# Nanobody variants against a Eubacteriales helix-turn-helix protein

The target was a helix-turn-helix protein from Eubacteriales.

Target sequence: MVVAMYEEQFSKRLTELRTQKGVSARDMSLSIGQNPGYIRAIESGTAFPTMANFFYICEYFNITPQEFFNFGEETSNGMNALVDQLKQFDAEQINALTAFIKTIVKK

Starting nanobody, numbered sequentially: QWQLVESGGGLVQAGGSLRLSCTASGFAVSDYTSGWYRQTAGNEREWVAFILENGAISYADSVKGRFTISRDNAKNTVYLQMNSLKPEDTAVYYCATDLYNDEQDDFYWGQGTPVTVSS

Folding the sequences together gives this model.
């Protein structure tokens, strides 16, 4: 089910971000002004936040909603850093780089 | 009583390998997210790797490709295999588990095992 897949990915992403921060679900719940079981309920799939509370969660992690929903981006060595550098290029630079890459990538 | 006991730290030459172990008592590691974190003197603790209860694994960019986290449920132990070690990997390594029961929810830490990588 596509909806169940997104719900699972949401809960998993929340656990990953909280675990990276090294805080308990209870402490995070209290930090965002919710009851102590709030975050654990979301991570277990028994509840989901309102959009307003979702934005507070993003603020807590200091990320954008887009960064939260980055489920399918496998962390790879240097890929995210490369993308950040490429965002500094104008369209002409990107086109030139793309053309070059096409000459060396498998055919 | 819940306990996490780290072992396997020590002194190693750059380019070498170490395997850290974290053995849990009082709970099954397979039921919770567990991971490794490290702290250098005067700095904040940083995450290194973790394994979720469903088996999903994440690595910090600085160790990806060199470190491998694994879990042995029969031994109730989480491992961190550290290969291609660099002097900047020198730190105290902590095991931690995202542990909870009915009315408690705590991020539980081991005591730490020091790792020194000499150049």

All structures and effects on binding were computed predictions, not measurements.

## Design 1: T33I and D105N

T33I in CDR1 and D105N in CDR3 together ranked worse than the starting nanobody, the initial reference. Binder T33 had only grazed target T15 and T19. Binder D105 had formed a salt bridge with target R40, rested against A25 and R26, and made backbone-mediated hydrogen bonds with S24 and A25. The variant could not be placed reliably. Losing the negative charge was a plausible cause, although neither change was isolated.

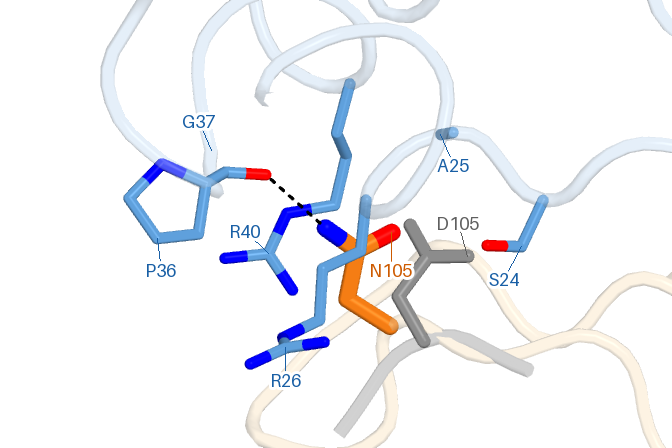
D105N near target S24, A25, R26 and R40, with the old side chain gray, the new one orange and target residues blue. Here and below, any dashes link polar atoms that lie close in one sampled model; some don't hold up in repeat predictions, and the text doesn't count them.

## Design 2: D105K

D105K alone was predicted to be harmful. It replaced the acidic partner of target R40 with a positive side chain, and no dependable binding arrangement emerged. Repulsion from target R26 and R40 may have compounded the loss of the salt bridge.

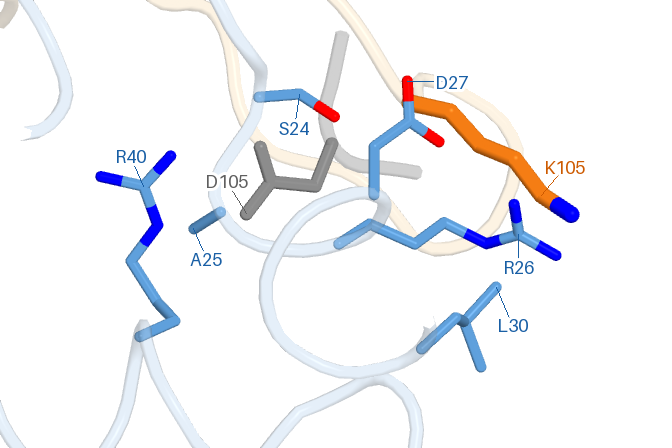
D105K overlaid on the reference pose, near target S24, A25, R26 and R40.

## Design 3: D105Y

With D105Y, predicted binding was weaker than for the reference. Tyrosine offered a ring and a hydroxyl but no charge to pair with target R40. The complex was uncertain, so there was no evidence of compensating contacts.

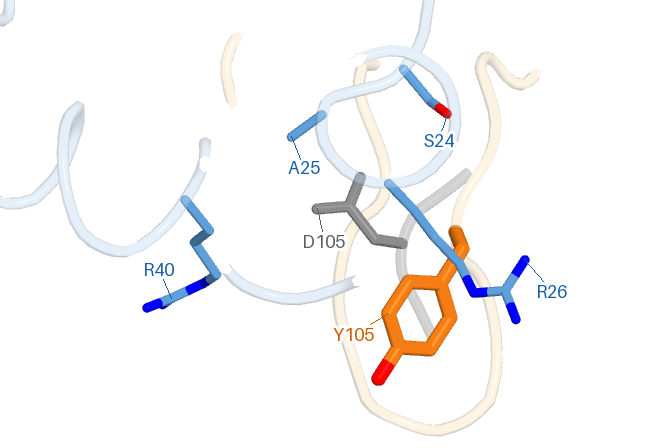
D105Y beside target S24, A25, R26 and R40.

## Design 4: E53I

The CDR2 change E53I ranked worse than the reference. Binder E53 had no consistent contact with the target, yet a hydrophobic replacement left the nanobody's placement in doubt. The contacts did not explain this result.

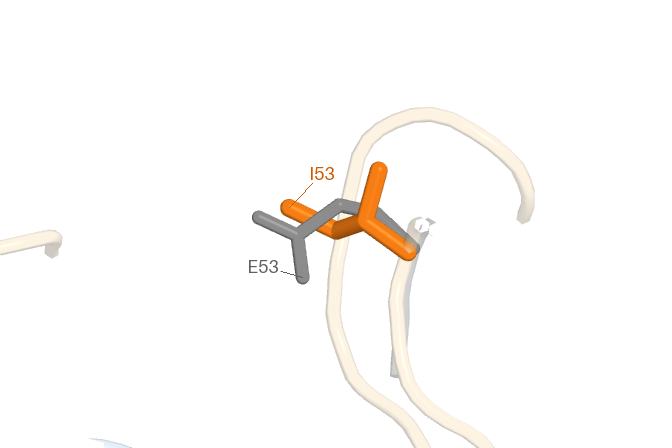
E53I overlaid on the reference pose, with no target residue close enough to be drawn.

## Design 5: F50A and D105I

Combining F50A with D105I was expected to hurt. Binder F50, in CDR2, had lain against the helical target residues E16, T19 and Q20. Alanine removed that ring, while isoleucine removed the charge facing target R40. Either loss could have accounted for the poorly defined complex.

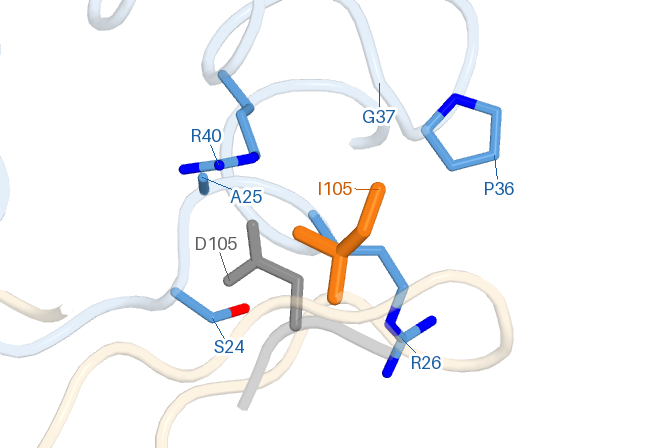
D105I near target S24, A25, R26 and R40.

## Design 6: D105L

The modelled interaction got weaker with D105L. Leucine roughly preserved the branched shape of aspartate but could not form its salt bridge with target R40, and the binding geometry was unresolved. Shape alone appeared insufficient, and the starting nanobody remained the reference.

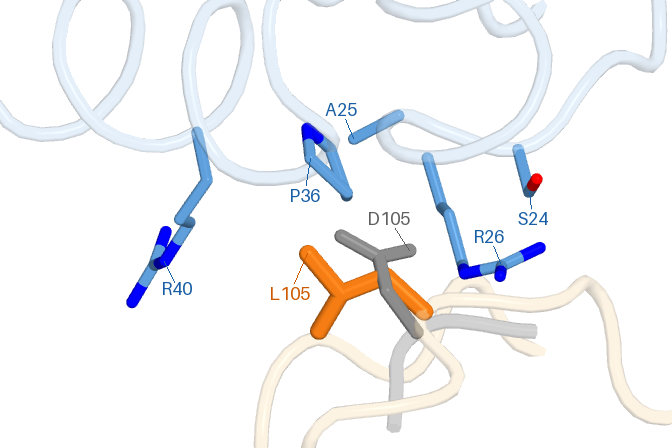
D105L with target S24, A25, R26, P36 and R40.

## Design 7: E53K and A56S

E53K and A56S, both in CDR2, ranked far better than the reference. Binder A56 had only brushed target K12, whereas the hydroxyl-bearing S56 formed a hydrogen bond with it. Binder K53, like E53, had no consistent target partner. The nanobody also shifted, and its D105 lost both the hydrogen bond and the packing with target A25.

The bond to K12 was a plausible source of the gain, but the charge reversal or the shift could also have contributed. Both changes were carried forward in the new reference.

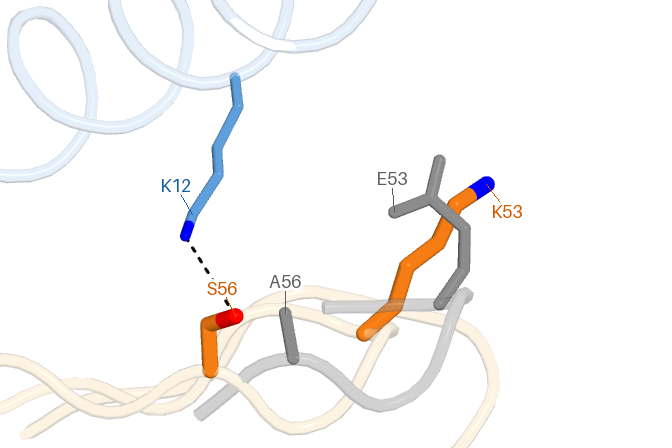
A56S and E53K, shown with target K12.

## Design 8: F50W and D98Y

Predicted binding was far weaker with F50W and D98Y than for the new reference. Binder D98, in CDR3, had formed salt bridges with target R18 and R40, despite lying near the like-charged E43. Tyrosine removed that charge, and tryptophan enlarged the ring facing target E16, T19 and Q20. Without a trustworthy structure, lost charge pairing and crowding both remained possible explanations.

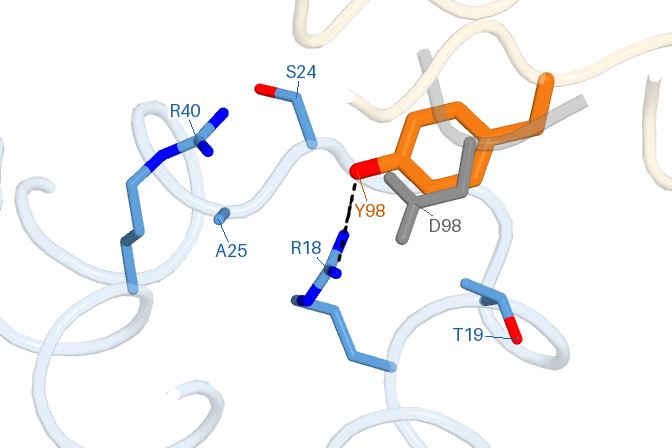
D98Y near target R18, T19, S24, A25 and R40.

## Design 9: Y100E and F107T

The CDR3 pair Y100E and F107T was predicted to be very harmful. Binder Y100 had leaned on target R40, and binder F107 had covered target T19 and the loop residues G22, V23 and S24. The variant had no well-defined placement. Any attraction between the new glutamate and R40 apparently did not make up for the missing rings.

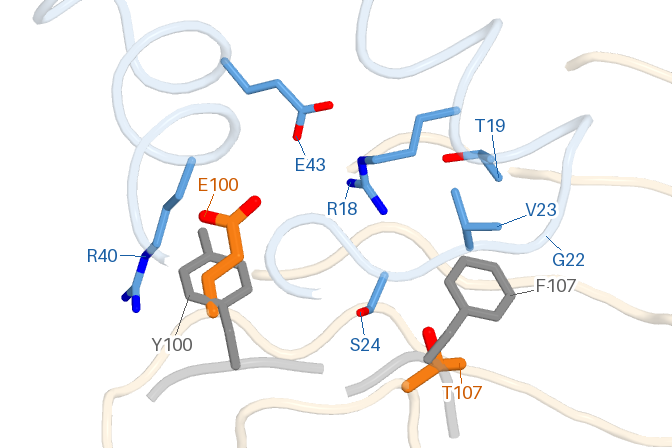
F107T and Y100E near target T19, G22, V23, S24, R40 and E43.

## Design 10: D105T and F107R

D105T with F107R ranked far worse than the reference. Binder D105 had contacted target R26 and paired with R40, while binder F107 had lain across the target's G22–S24 loop. No reliable complex was obtained. Removing an acid and adding a base probably suited this arginine-bearing surface poorly, though lost aromatic packing could also have mattered.

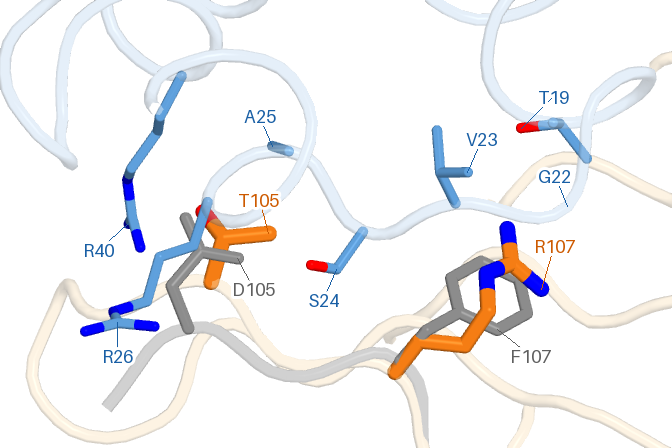
F107R and D105T near target G22, V23, S24, R26 and R40.

## Design 11: D106I

D106I in CDR3 was predicted to be helpful. Binder D106 had made marginal contact with target S24 and R26, and I106 only skimmed S24. Elsewhere, binder framework residue K64 gained a salt bridge with target E74. The local contacts did not explain the improvement, which may have been indirect. D106I joined E53K and A56S in the reference.

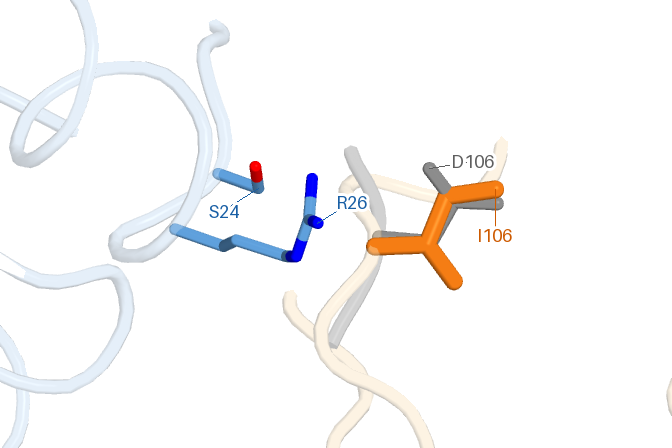
D106I beside target S24 and R26.

## Design 12: D98E and F107V

The modelled interaction got much weaker with D98E and F107V. Glutamate kept the charge with which binder D98 had engaged target R18 and R40, but lengthened the side chain. Valine offered less surface than phenylalanine to the target's G22–S24 loop. The placement was uncertain, and the pair could not show whether glutamate alone would have been tolerated.

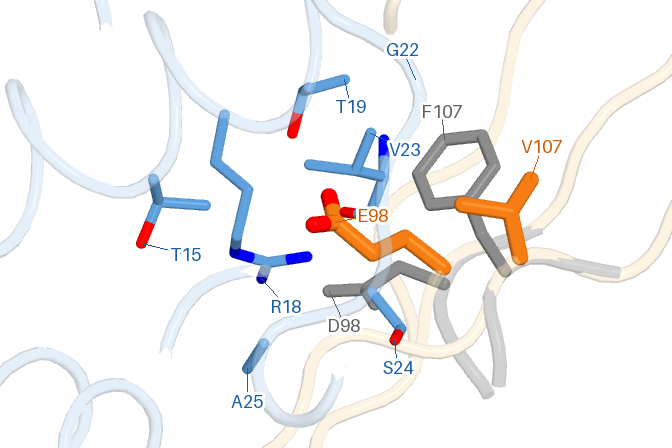
D98E and F107V overlaid on the reference pose, near target R18, T19, G22, V23 and S24.

## Design 13: D98I

On its own, D98I ranked far worse than the reference. It removed the charge shared with nearby target E43, but also the means of pairing with R18 and R40, and no convincing complex resulted. This suggested that attraction to the arginines outweighed any repulsion from E43.

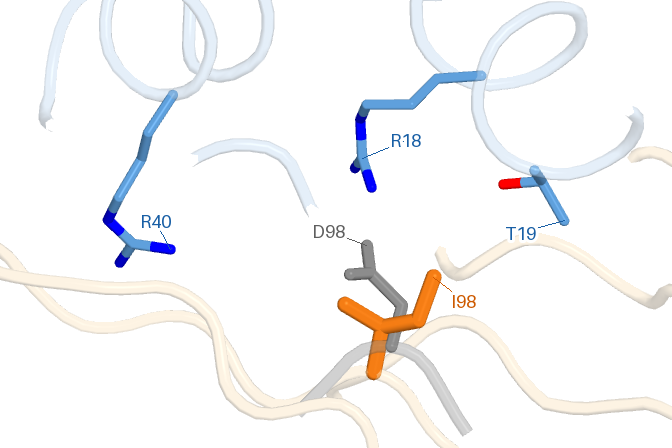
D98I with target R18, T19 and R40.

## Design 14: Y100A and F107A

Y100A and F107A together were expected to hurt greatly. Methyl groups replaced the rings that had met target R40 and the G22–S24 loop, leaving the binding mode unresolved. As in design 9, lost aromatic packing was a likely cause, but the two positions could not be weighed separately.

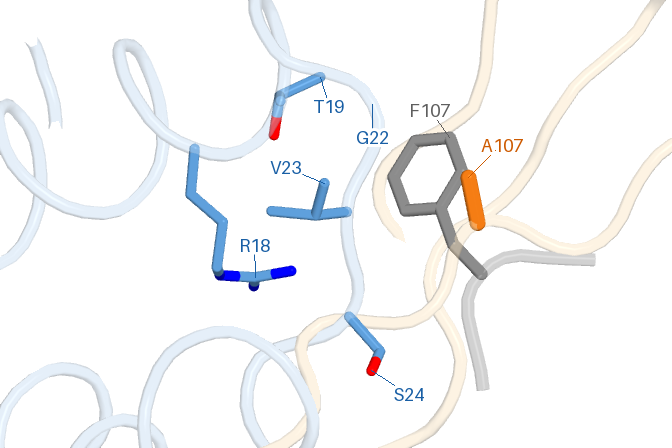
F107A overlaid on the reference pose, near target R18, T19, G22, V23 and S24.

## Design 15: S56F and D105N

With S56F and D105N, predicted binding was far weaker than for the reference. Binder F56 lay against target K12 and E16 but gave up the hydrogen bond to K12. Binder N105 still touched target R26 and made backbone-mediated hydrogen bonds with S24, A25 and R26, but lacked the salt bridge to R40.

Elsewhere in the binder, Y37 gained contact with target G22, L52 lost target K12, and D98 no longer paired with target R40 or sat near E43. The new contacts apparently could not replace those lost at K12 and R40.

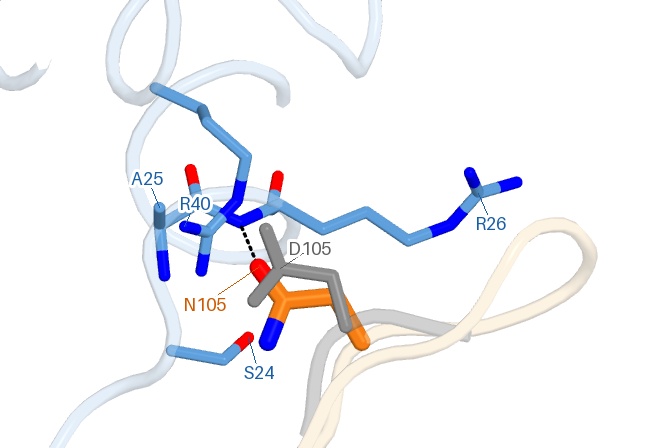
D105N beside target S24, A25, R26 and R40.

## Design 16: D105W

D105W was predicted to be very harmful. A bulky, neutral ring replaced the aspartate that had touched target R26 and paired with R40, and the nanobody could not be positioned with confidence. Together with the other replacements at this position, it pointed to a need for negative charge.

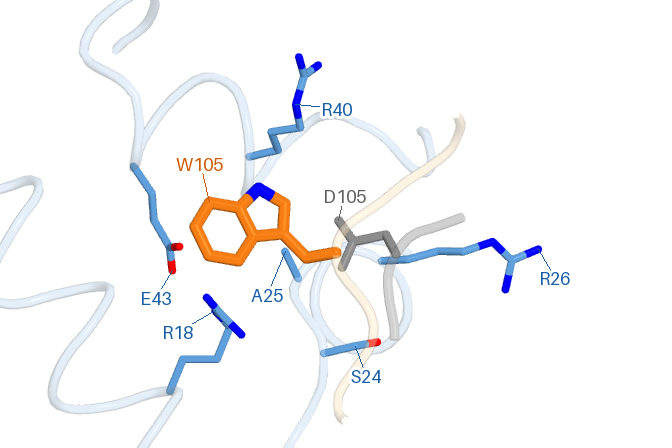
D105W among target R18, S24, A25, R26, R40 and E43.

## Design 17: S58N and D105T

S58N in CDR2, combined with D105T, ranked far worse than the reference. Binder S58 had scarcely reached target E16, whereas N58 pressed against it and formed a hydrogen bond. Binder T105, however, made only glancing contact with target S24, A25, R26 and R40, without the salt bridge of D105. The bridges from binder D98 to target R40 and from binder K64 to target E74 also disappeared. These losses probably outweighed any benefit at E16.

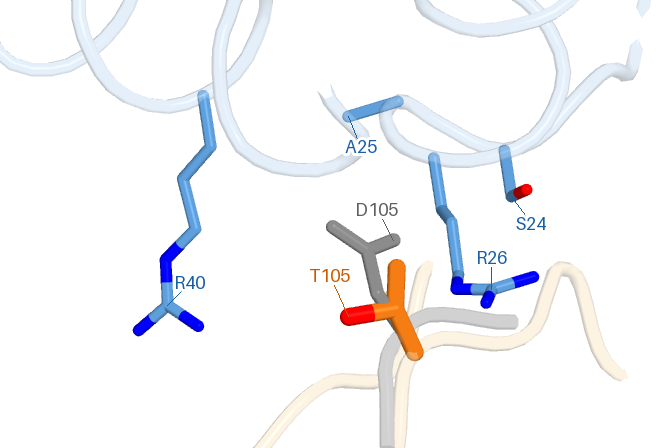
D105T beside target S24, A25, R26 and R40.

## What the predictions favored

The best overall was design 11, which carried E53K, A56S and D106I. It ranked far better than the starting nanobody, and its interface was predicted with confidence.

Final sequence: QWQLVESGGGLVQAGGSLRLSCTASGFAVSDYTSGWYRQTAGNEREWVAFILKNGSISYADSVKGRFTISRDNAKNTVYLQMNSLKPEDTAVYYCATDLYNDEQDIFYWGQGTPVTVSS

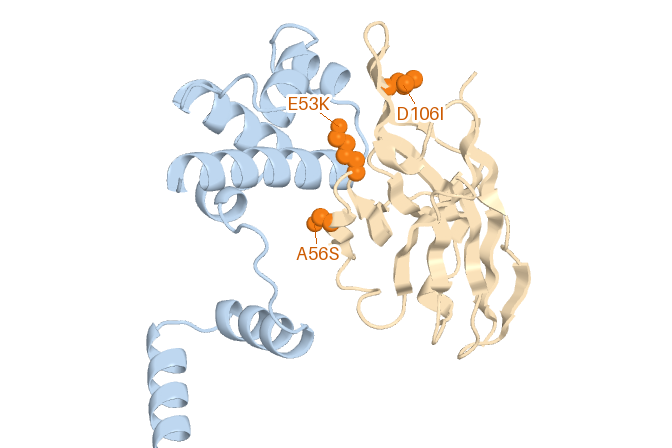
The final complex, with the target pale blue, the binder pale orange and side chains that differ from the start as orange spheres.

The predictions favored aspartates at binder positions 98 and 105, the first pairing with target R18 and R40 and the second with R40. Single changes supported both preferences. Aromatic residues also appeared to carry the interface: binder F50 against target E16, T19 and Q20, binder Y100 against target R40, and binder F107 over the target's G22–S24 loop. That evidence was less direct, because each was changed only alongside another residue.

Around this core, the predictions favored a small polar serine at binder position 56, facing target K12, in combination with lysine at 53. They also preferred isoleucine to aspartate at 106, so not every CDR3 acid was useful. Binder T33 and Y37 contacted target T19, while binder W47, L52, K64 and W109 met target Q20, K12, E74 and G22, respectively, though none was tested alone.

The changes to avoid were those that removed the negative charge at 98 or 105 and, less certainly, those that stripped away the aromatic rings. Extra hydrogen bonds or packing did not rescue predicted binding in designs that lost the salt bridges to target R40.